User: The site on this DUF4440 domain-containing protein is mostly helical, with greasy side chains lying among charged groups and exposed backbone. How can a nanobody cover the hydrophobic parts while still satisfying the polar ones?

Target: MEALKAKLIDLEECLFEPKVRGSIAELDKLLGDDFIEITAAGSQFDKQAALARLPFESPPLIQAQDYQLRMLAVDCAQLLYRATMVKAGETEASVSLRCSIWQLRNQQWQMVYHQGTYC

Starting nanobody: QWQLVESGGGLVQAGGSLRLSCTASGFTSPVNIWGWYRQTAGNEREWVAFISDDGIILYADSVKGRFTISRDNAKNTVYLQMNSLKPEDTAVYYCAARASGRVDGSWGQGTPVTVSS

A model of the two together, with the target as the first chain:
């Protein structure tokens, strides 16, 4: 069944939206309190750092494709995809492979991990 | 046209205090999120403190207990009280503001702070 895959893709792509990135309430809903990200550039940050940074960053253009869903447990899903990203003010695209881990907590799917790796 | 104007920077001895201010003007919507960032030469800007209109306040670990962010909505102003300053706090400090309906933040020009040992 592809219904869960479609749902998790929608949640993943909500985090690309400038409106969501500027809403503390929406970010708090989508990110688990134990969230960790390792960026494609090799930096690491947690939920608190994400809440402090995302509202002020100029959003890049992101196109995500080739989504794969892997269920790691009944309430834990891994989403894999390819991202093509153009930073604000640039014309050169970068490509990365992305991994997100989503967990179902209190009837809400929350991201607990994100990692990018440049291709 | 919007404008963010920082003030209050300067030279201070270690252990001293400074109070930074940043006043917003020309925004067509209320500012609902304020931040302070700082930058040293050769490094990326680092967040320092954050305050939202729904009451969330966050501090970087390096400044917790020493710095306090506050706002005055009537004056459209955010403050950073910096106490127990250390030489490592030397940087250019930037005010950031995000108004309702914007897609990103607006930034001030920066105010230098130098903490001498």
């Amino acid at each position: 069944m592809e219904a869960l895959k479609a749902k998790l893709i929608d949640l993943e792509e909500c985090l690309f939206e400038p409106k969501v990135r500027g809403s503390i309430a929406e970010l708090d809903k989508l990110l688990g309190d134990d969230f960790i990200e390792i960026t494609a550039a090799g930096s690491q940050f947690d939920k608190q750092a994400a809440l402090a940074r995302l509202p002020f960053e100029s959003p890049p253009l992101i196109q995500a494709q080739d989504y794969q869903l892997r269920m790691l447990a009944v309430d834990c899903a891994q989403l894999l995809y390819r991202a093509t990203m153009v930073k604000a003010g640039e014309t050169e695209a970068s490509v990365s492979l992305r991994c997100s881990i989503w967990q179902l907590r209190n009837q809400q799917w929350q991201m607990v991990y994100h990692q990018g790796t440049y291709c | 046209q919007w404008q963010l104007v920082e003030s209050g920077g300067g030279l201070v001895q270690a252990g001293g205090s400074l109070r930074l201010s940043c006043t917003a003007s020309g925004f067509t919507s209320p500012v609902n999120i304020w931040g302070w960032y700082r930058q040293t030469a050769g490094n990326e800007r680092e967040w320092v403190a954050f305050i939202s209109d729904d009451g969330i306040i966050l501090y970087a670990d390096s400044v917790k207990g020493r710095f306090t962010i506050s706002r005055d909505n009537a004056k459209n102003t955010v403050y950073l009280q910096m106490n127990s300053l250390k030489p490592e706090d030397t940087a250019v400090y930037y005010c950031a503001a995000r108004a309702s309906g914007r897609v990103d933040g607006s930034w001030g020009q920066g105010t230098p702070v130098t903490v001498s040992s």

Advisor: All structures and binding effects here are computed, and no binder has been made or tested. Numbering runs sequentially along each chain.

In the starting design, binder I33, Y37, F50, A96 and R98 surround target F56, while binder F50 and I56 cover target I24. Binder Y37, R98 and G105 hydrogen-bond to the target's backbone, and binder D104 to target S58.

User: Tell me plainly whether I33A in the binder helps or harms binding.

Advisor: It is predicted to harm it. In CDR1, I33 rests against target P55 and F56. Alanine removes much of that hydrocarbon, which may matter in this design, but the variant has no reliable pose to confirm it. I33 stays.

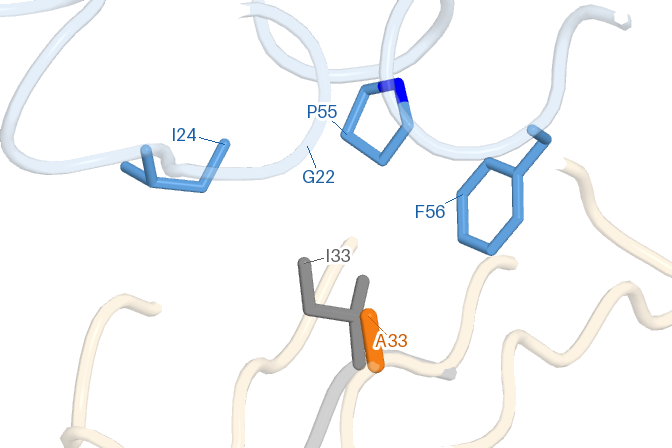
I33A beside target I24, P55 and F56, with the old side chain gray, the new one orange and target residues blue. The close-ups each come from a single predicted structure, whose polar contacts are dashed; the description keeps to bonds found in a majority of the models.

User: How should G105P rank against the starting design?

Advisor: Below it in predicted binding. G105, in CDR3, shares a backbone hydrogen bond with target F56. Proline has no amide hydrogen and restricts the backbone, so it could disturb that pairing, although its placement is uncertain.

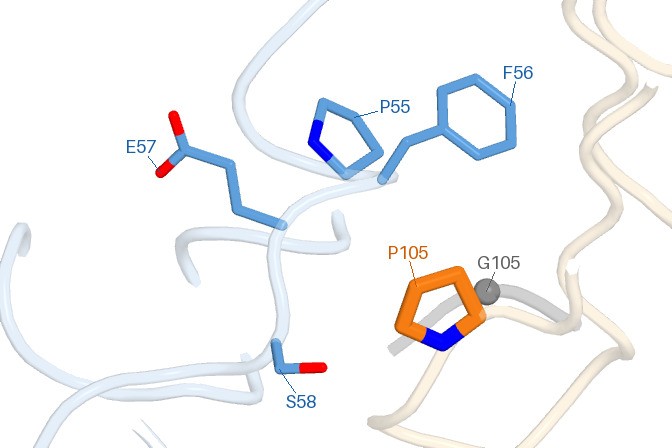
G105P with target P55, F56, E57 and S58.

User: Is the G35R version a better binder?

Advisor: No, it is predicted to be poorer. G35, in CDR1, only grazes target F56. No dependable pose emerges with arginine, whose long, charged side chain may not fit beside that ring.

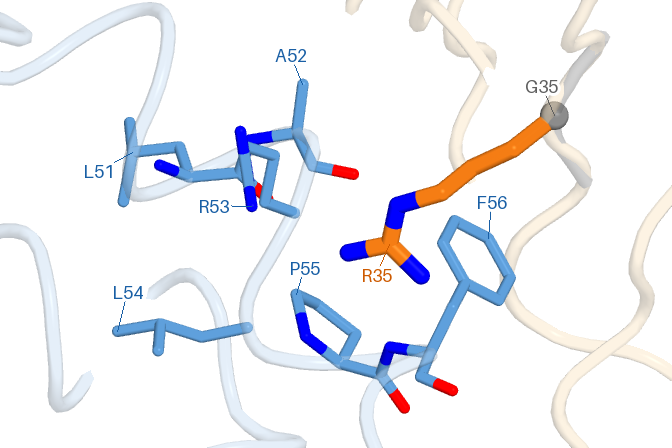
G35R laid onto the earlier design's pose, near target A52, P55 and F56.

User: Is I33T likely to make the binder stickier?

Advisor: No, it is expected to be less sticky. Threonine keeps isoleucine's branching but is shorter and brings a hydroxyl to the position facing target P55 and F56. That may weaken nonpolar contact, though the new arrangement is unresolved.

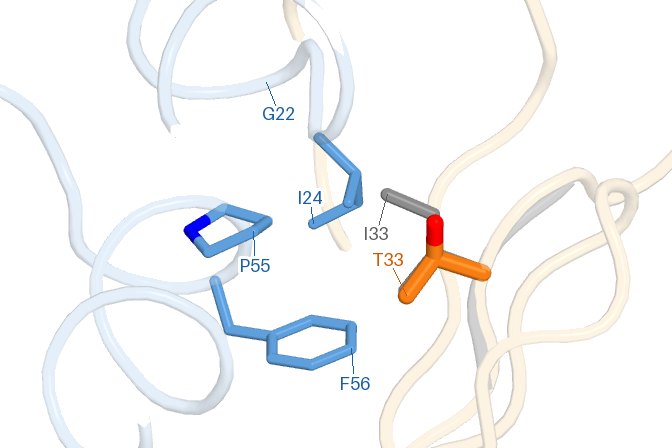
I33T laid onto the earlier design's pose, near target I24, P55 and F56.

User: Is binding preserved in the G35Y variant?

Advisor: No, predicted binding is reduced. An aromatic ring could in principle enlarge glycine's marginal contact with target F56, but the variant cannot be placed reliably. Since arginine also loses here, bulk is a plausible shared cause.

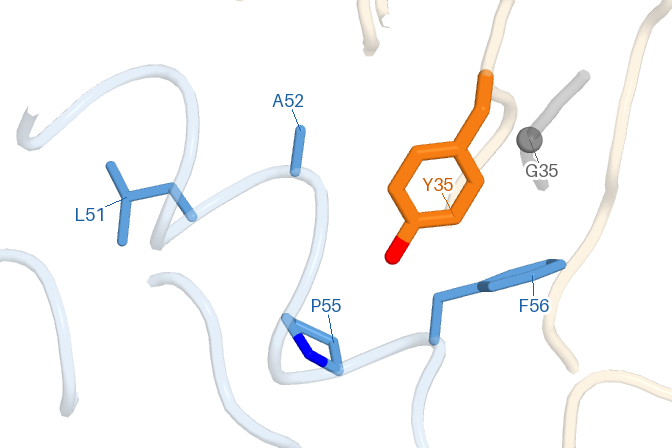
G35Y with target L51, A52, P55 and F56.

User: Does R98F help or harm?

Advisor: It harms predicted binding. R98, in CDR3, hydrogen-bonds to the backbone of target P18 and P55 and lies against P55 and F56. Phenylalanine's side chain cannot make those bonds, a likely cost, although its own contacts remain uncertain.

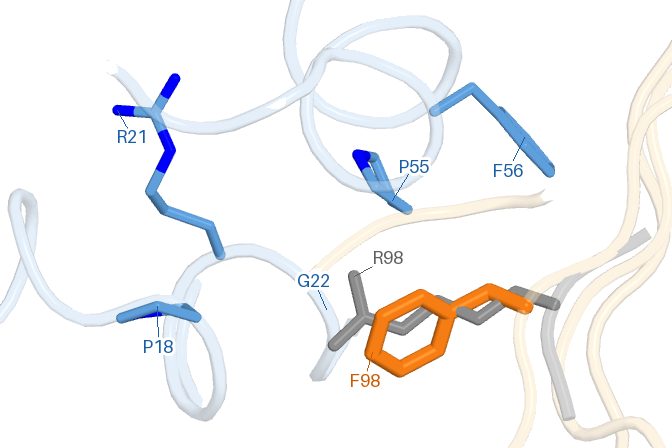
R98F with target P18, G22, P55 and F56.

User: Where does S52F rank?

Advisor: Below the starting design in modelled binding. Binder S52, in CDR2, just brushes target I24. A phenyl ring would suit that residue chemically but may lack room; there is no trustworthy pose to check.

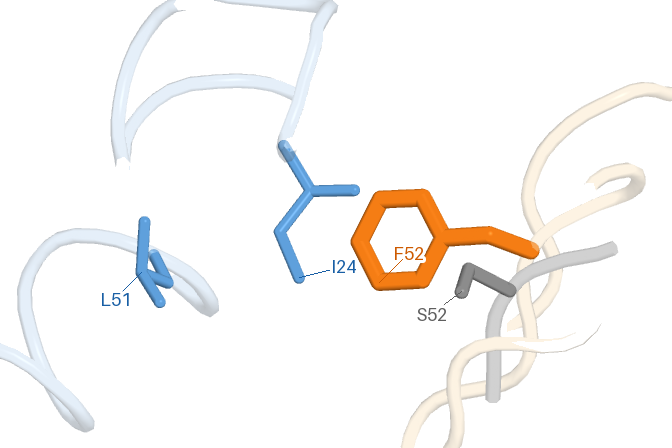
S52F with target I24 and L51.

User: Does S52R make a better binder?

Advisor: No, a poorer one is predicted, again without a clear pose. Arginine and phenylalanine differ chemically but both far outsize serine, suggesting that its light contact with target I24 leaves little usable space.

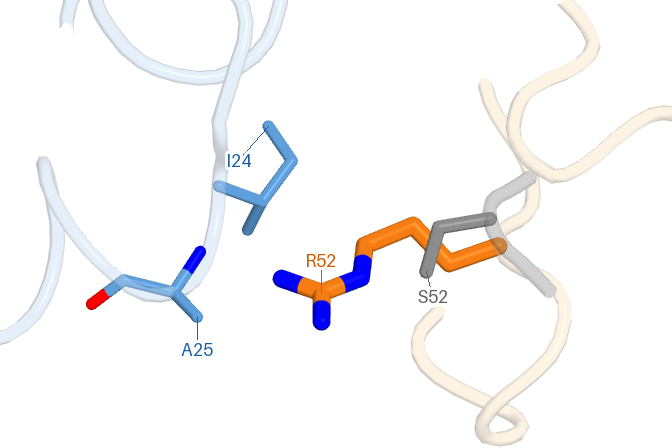
S52R with target I24 and A25.

User: Is L58G likely to make it stickier?

Advisor: Yes, it is predicted to be far stickier, and becomes the best design so far. Binder L58, in CDR2, leans on target Q48, which glycine hardly reaches. Elsewhere, binder I33 and S52 now pack against target I24, and binder F50 trades target F56 for L51. Binder R98 loses its packing against target P55.

Removing the leucine may let the binder settle more closely around target I24 and L51, so the benefit seems to come through other residues.

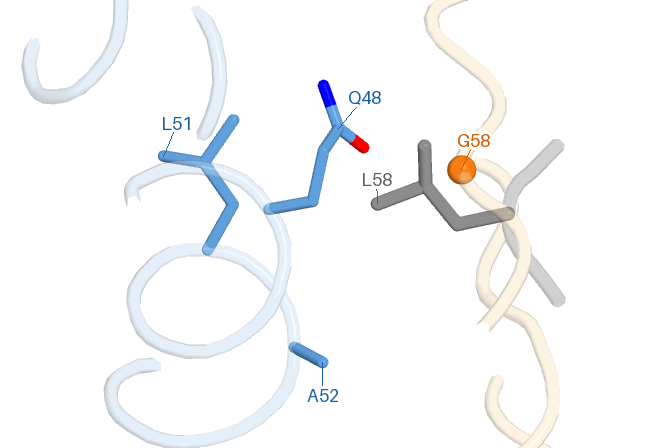
L58G with target Q48, L51 and A52.

User: With L58G carried forward, is binding preserved on adding A96F?

Advisor: No, predicted binding falls sharply. A96, in CDR3, already meets target F56 with just a methyl group. The variant has no convincing pose, perhaps because the added ring claims the space that the target's ring needs.

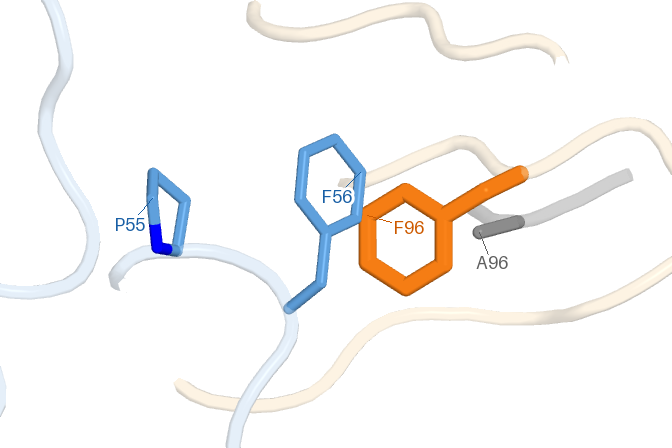
A96F with target P55 and F56.

User: Does G105P help or harm the L58G design?

Advisor: It greatly harms predicted binding. Proline lies against target F56 and E57, but glycine's backbone hydrogen bond to F56 is gone. Binder R98 gains target G22 and loses F56, while binder V103 and D104 stop packing against target P59 and S58, respectively. The new contacts apparently cannot repay the lost bond and disturbed loop.

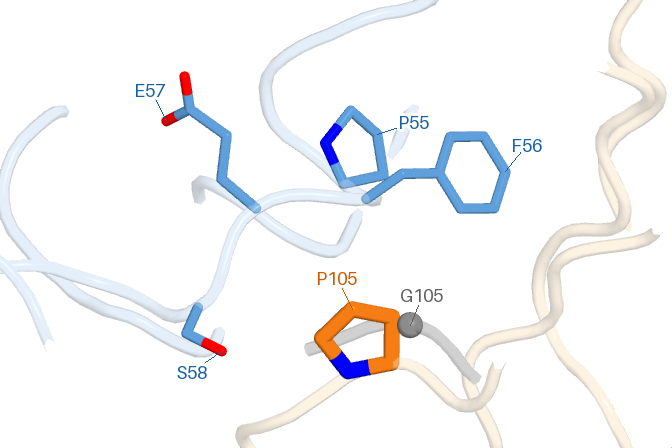
G105P beside target P55, F56, E57 and S58.

User: How does F50L rank against the best design so far?

Advisor: Far below it in computed binding. F50, in CDR2, spans target I24, L51 and A52. Leucine is also hydrophobic but may be too small to bridge them as the flat ring does. Its placement is uncertain, and F50 stays.

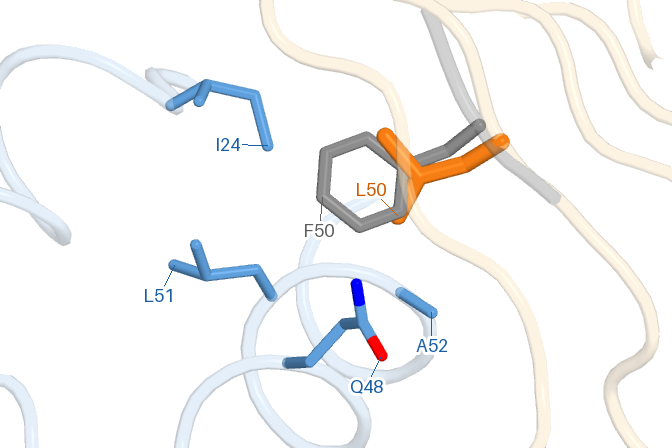
F50L with target I24, Q48, L51 and A52.

User: Is the L58G design a better binder with I33A added?

Advisor: Yes, it is predicted to be better, making this the best design so far. Alanine keeps isoleucine's contacts with target I24 and F56 but gives up P55. Binder F50 gains target Q48, binder I56 gains target D28, and binder R98 gains target G22, while binder V103 leaves target P59.

The same mutation loses in the starting design, so its effect depends on L58G. Perhaps the shifted interface lets a shorter side chain suffice and its neighbors draw closer.

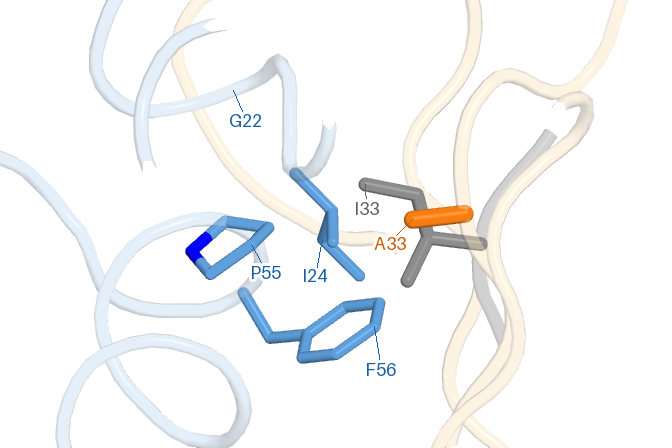
I33A with target G22, I24, P55 and F56.

User: Keeping both mutations, is G35L likely to add stickiness?

Advisor: No, the variant is expected to be far less sticky. Glycine still only skims target F56, and leucine yields no reliable pose. Charged, aromatic and aliphatic replacements all lose, which points to a shortage of space.

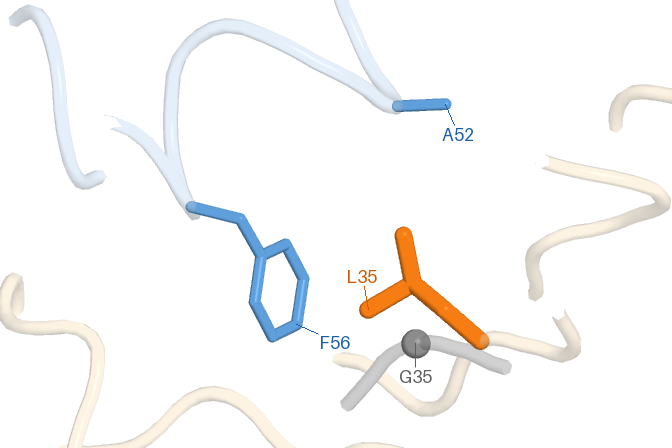
G35L with target A52 and F56.

User: Is binding preserved with A33V?

Advisor: Yes, predicted binding is essentially preserved. Valine keeps alanine's contacts with target I24 and F56 and adds P55. Binder V103 regains target P59, while binder F50 loses target Q48. These changes seem to balance, and A33 stays.

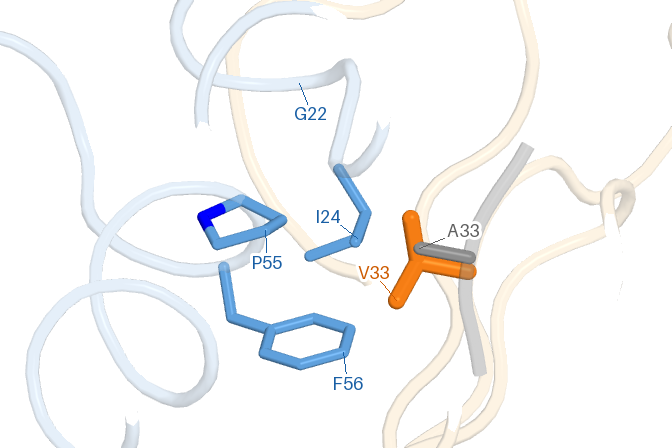
A33V with target G22, I24, P55 and F56.

User: Does D104E help or harm?

Advisor: Neither, really, according to the prediction. At this CDR3 position, both acids touch and hydrogen-bond to target S58. The contact appears to tolerate glutamate's extra methylene without profiting from it, so D104 stays.

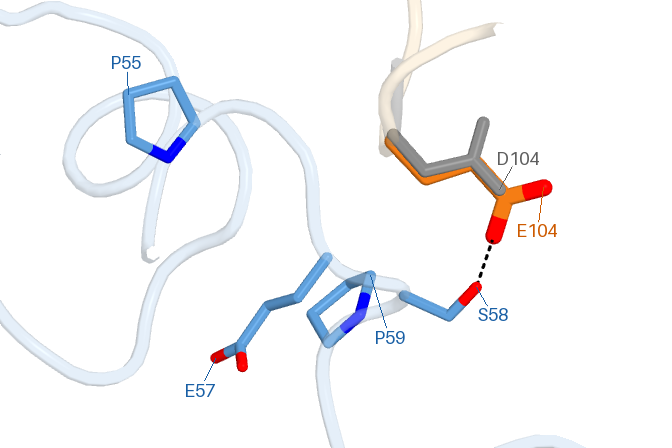
D104E with target P55, E57, S58 and P59.

User: Which design is best overall, and what does this target want from a binder?

Advisor: The best carries I33A and L58G, and is predicted to bind far better than the start, with a confidently modelled interface.

Final nanobody: QWQLVESGGGLVQAGGSLRLSCTASGFTSPVNAWGWYRQTAGNEREWVAFISDDGIIGYADSVKGRFTISRDNAKNTVYLQMNSLKPEDTAVYYCAARASGRVDGSWGQGTPVTVSS

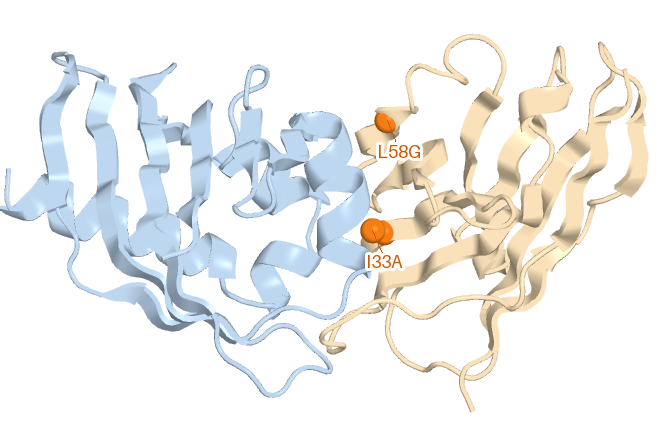
The whole final complex, with the target pale blue, the binder pale orange and the mutations I33A and L58G marked by orange spheres.

The predictions favor a close fit around two hydrophobic target residues. Target F56 is enclosed by binder A33, Y37, A96, R98 and W107, and target I24 by binder A33, F50, S52 and I56. Binder W47 and F50 cover the helix bearing target Q48 and A52, with phenylalanine strongly preferred to leucine at binder position 50.

They also favor keeping the binder's hydrogen-bonding groups: Y37 for the backbone of target A52, R98 for that of target P18 and P55, G105 for that of target F56, and either acid at 104 for target S58.

Small residues suit several binder positions: glycine at 58 and, once that is present, alanine or valine at 33. The predictions argue against bulky side chains at 35, 52 and 96, phenylalanine at 98 and proline at 105.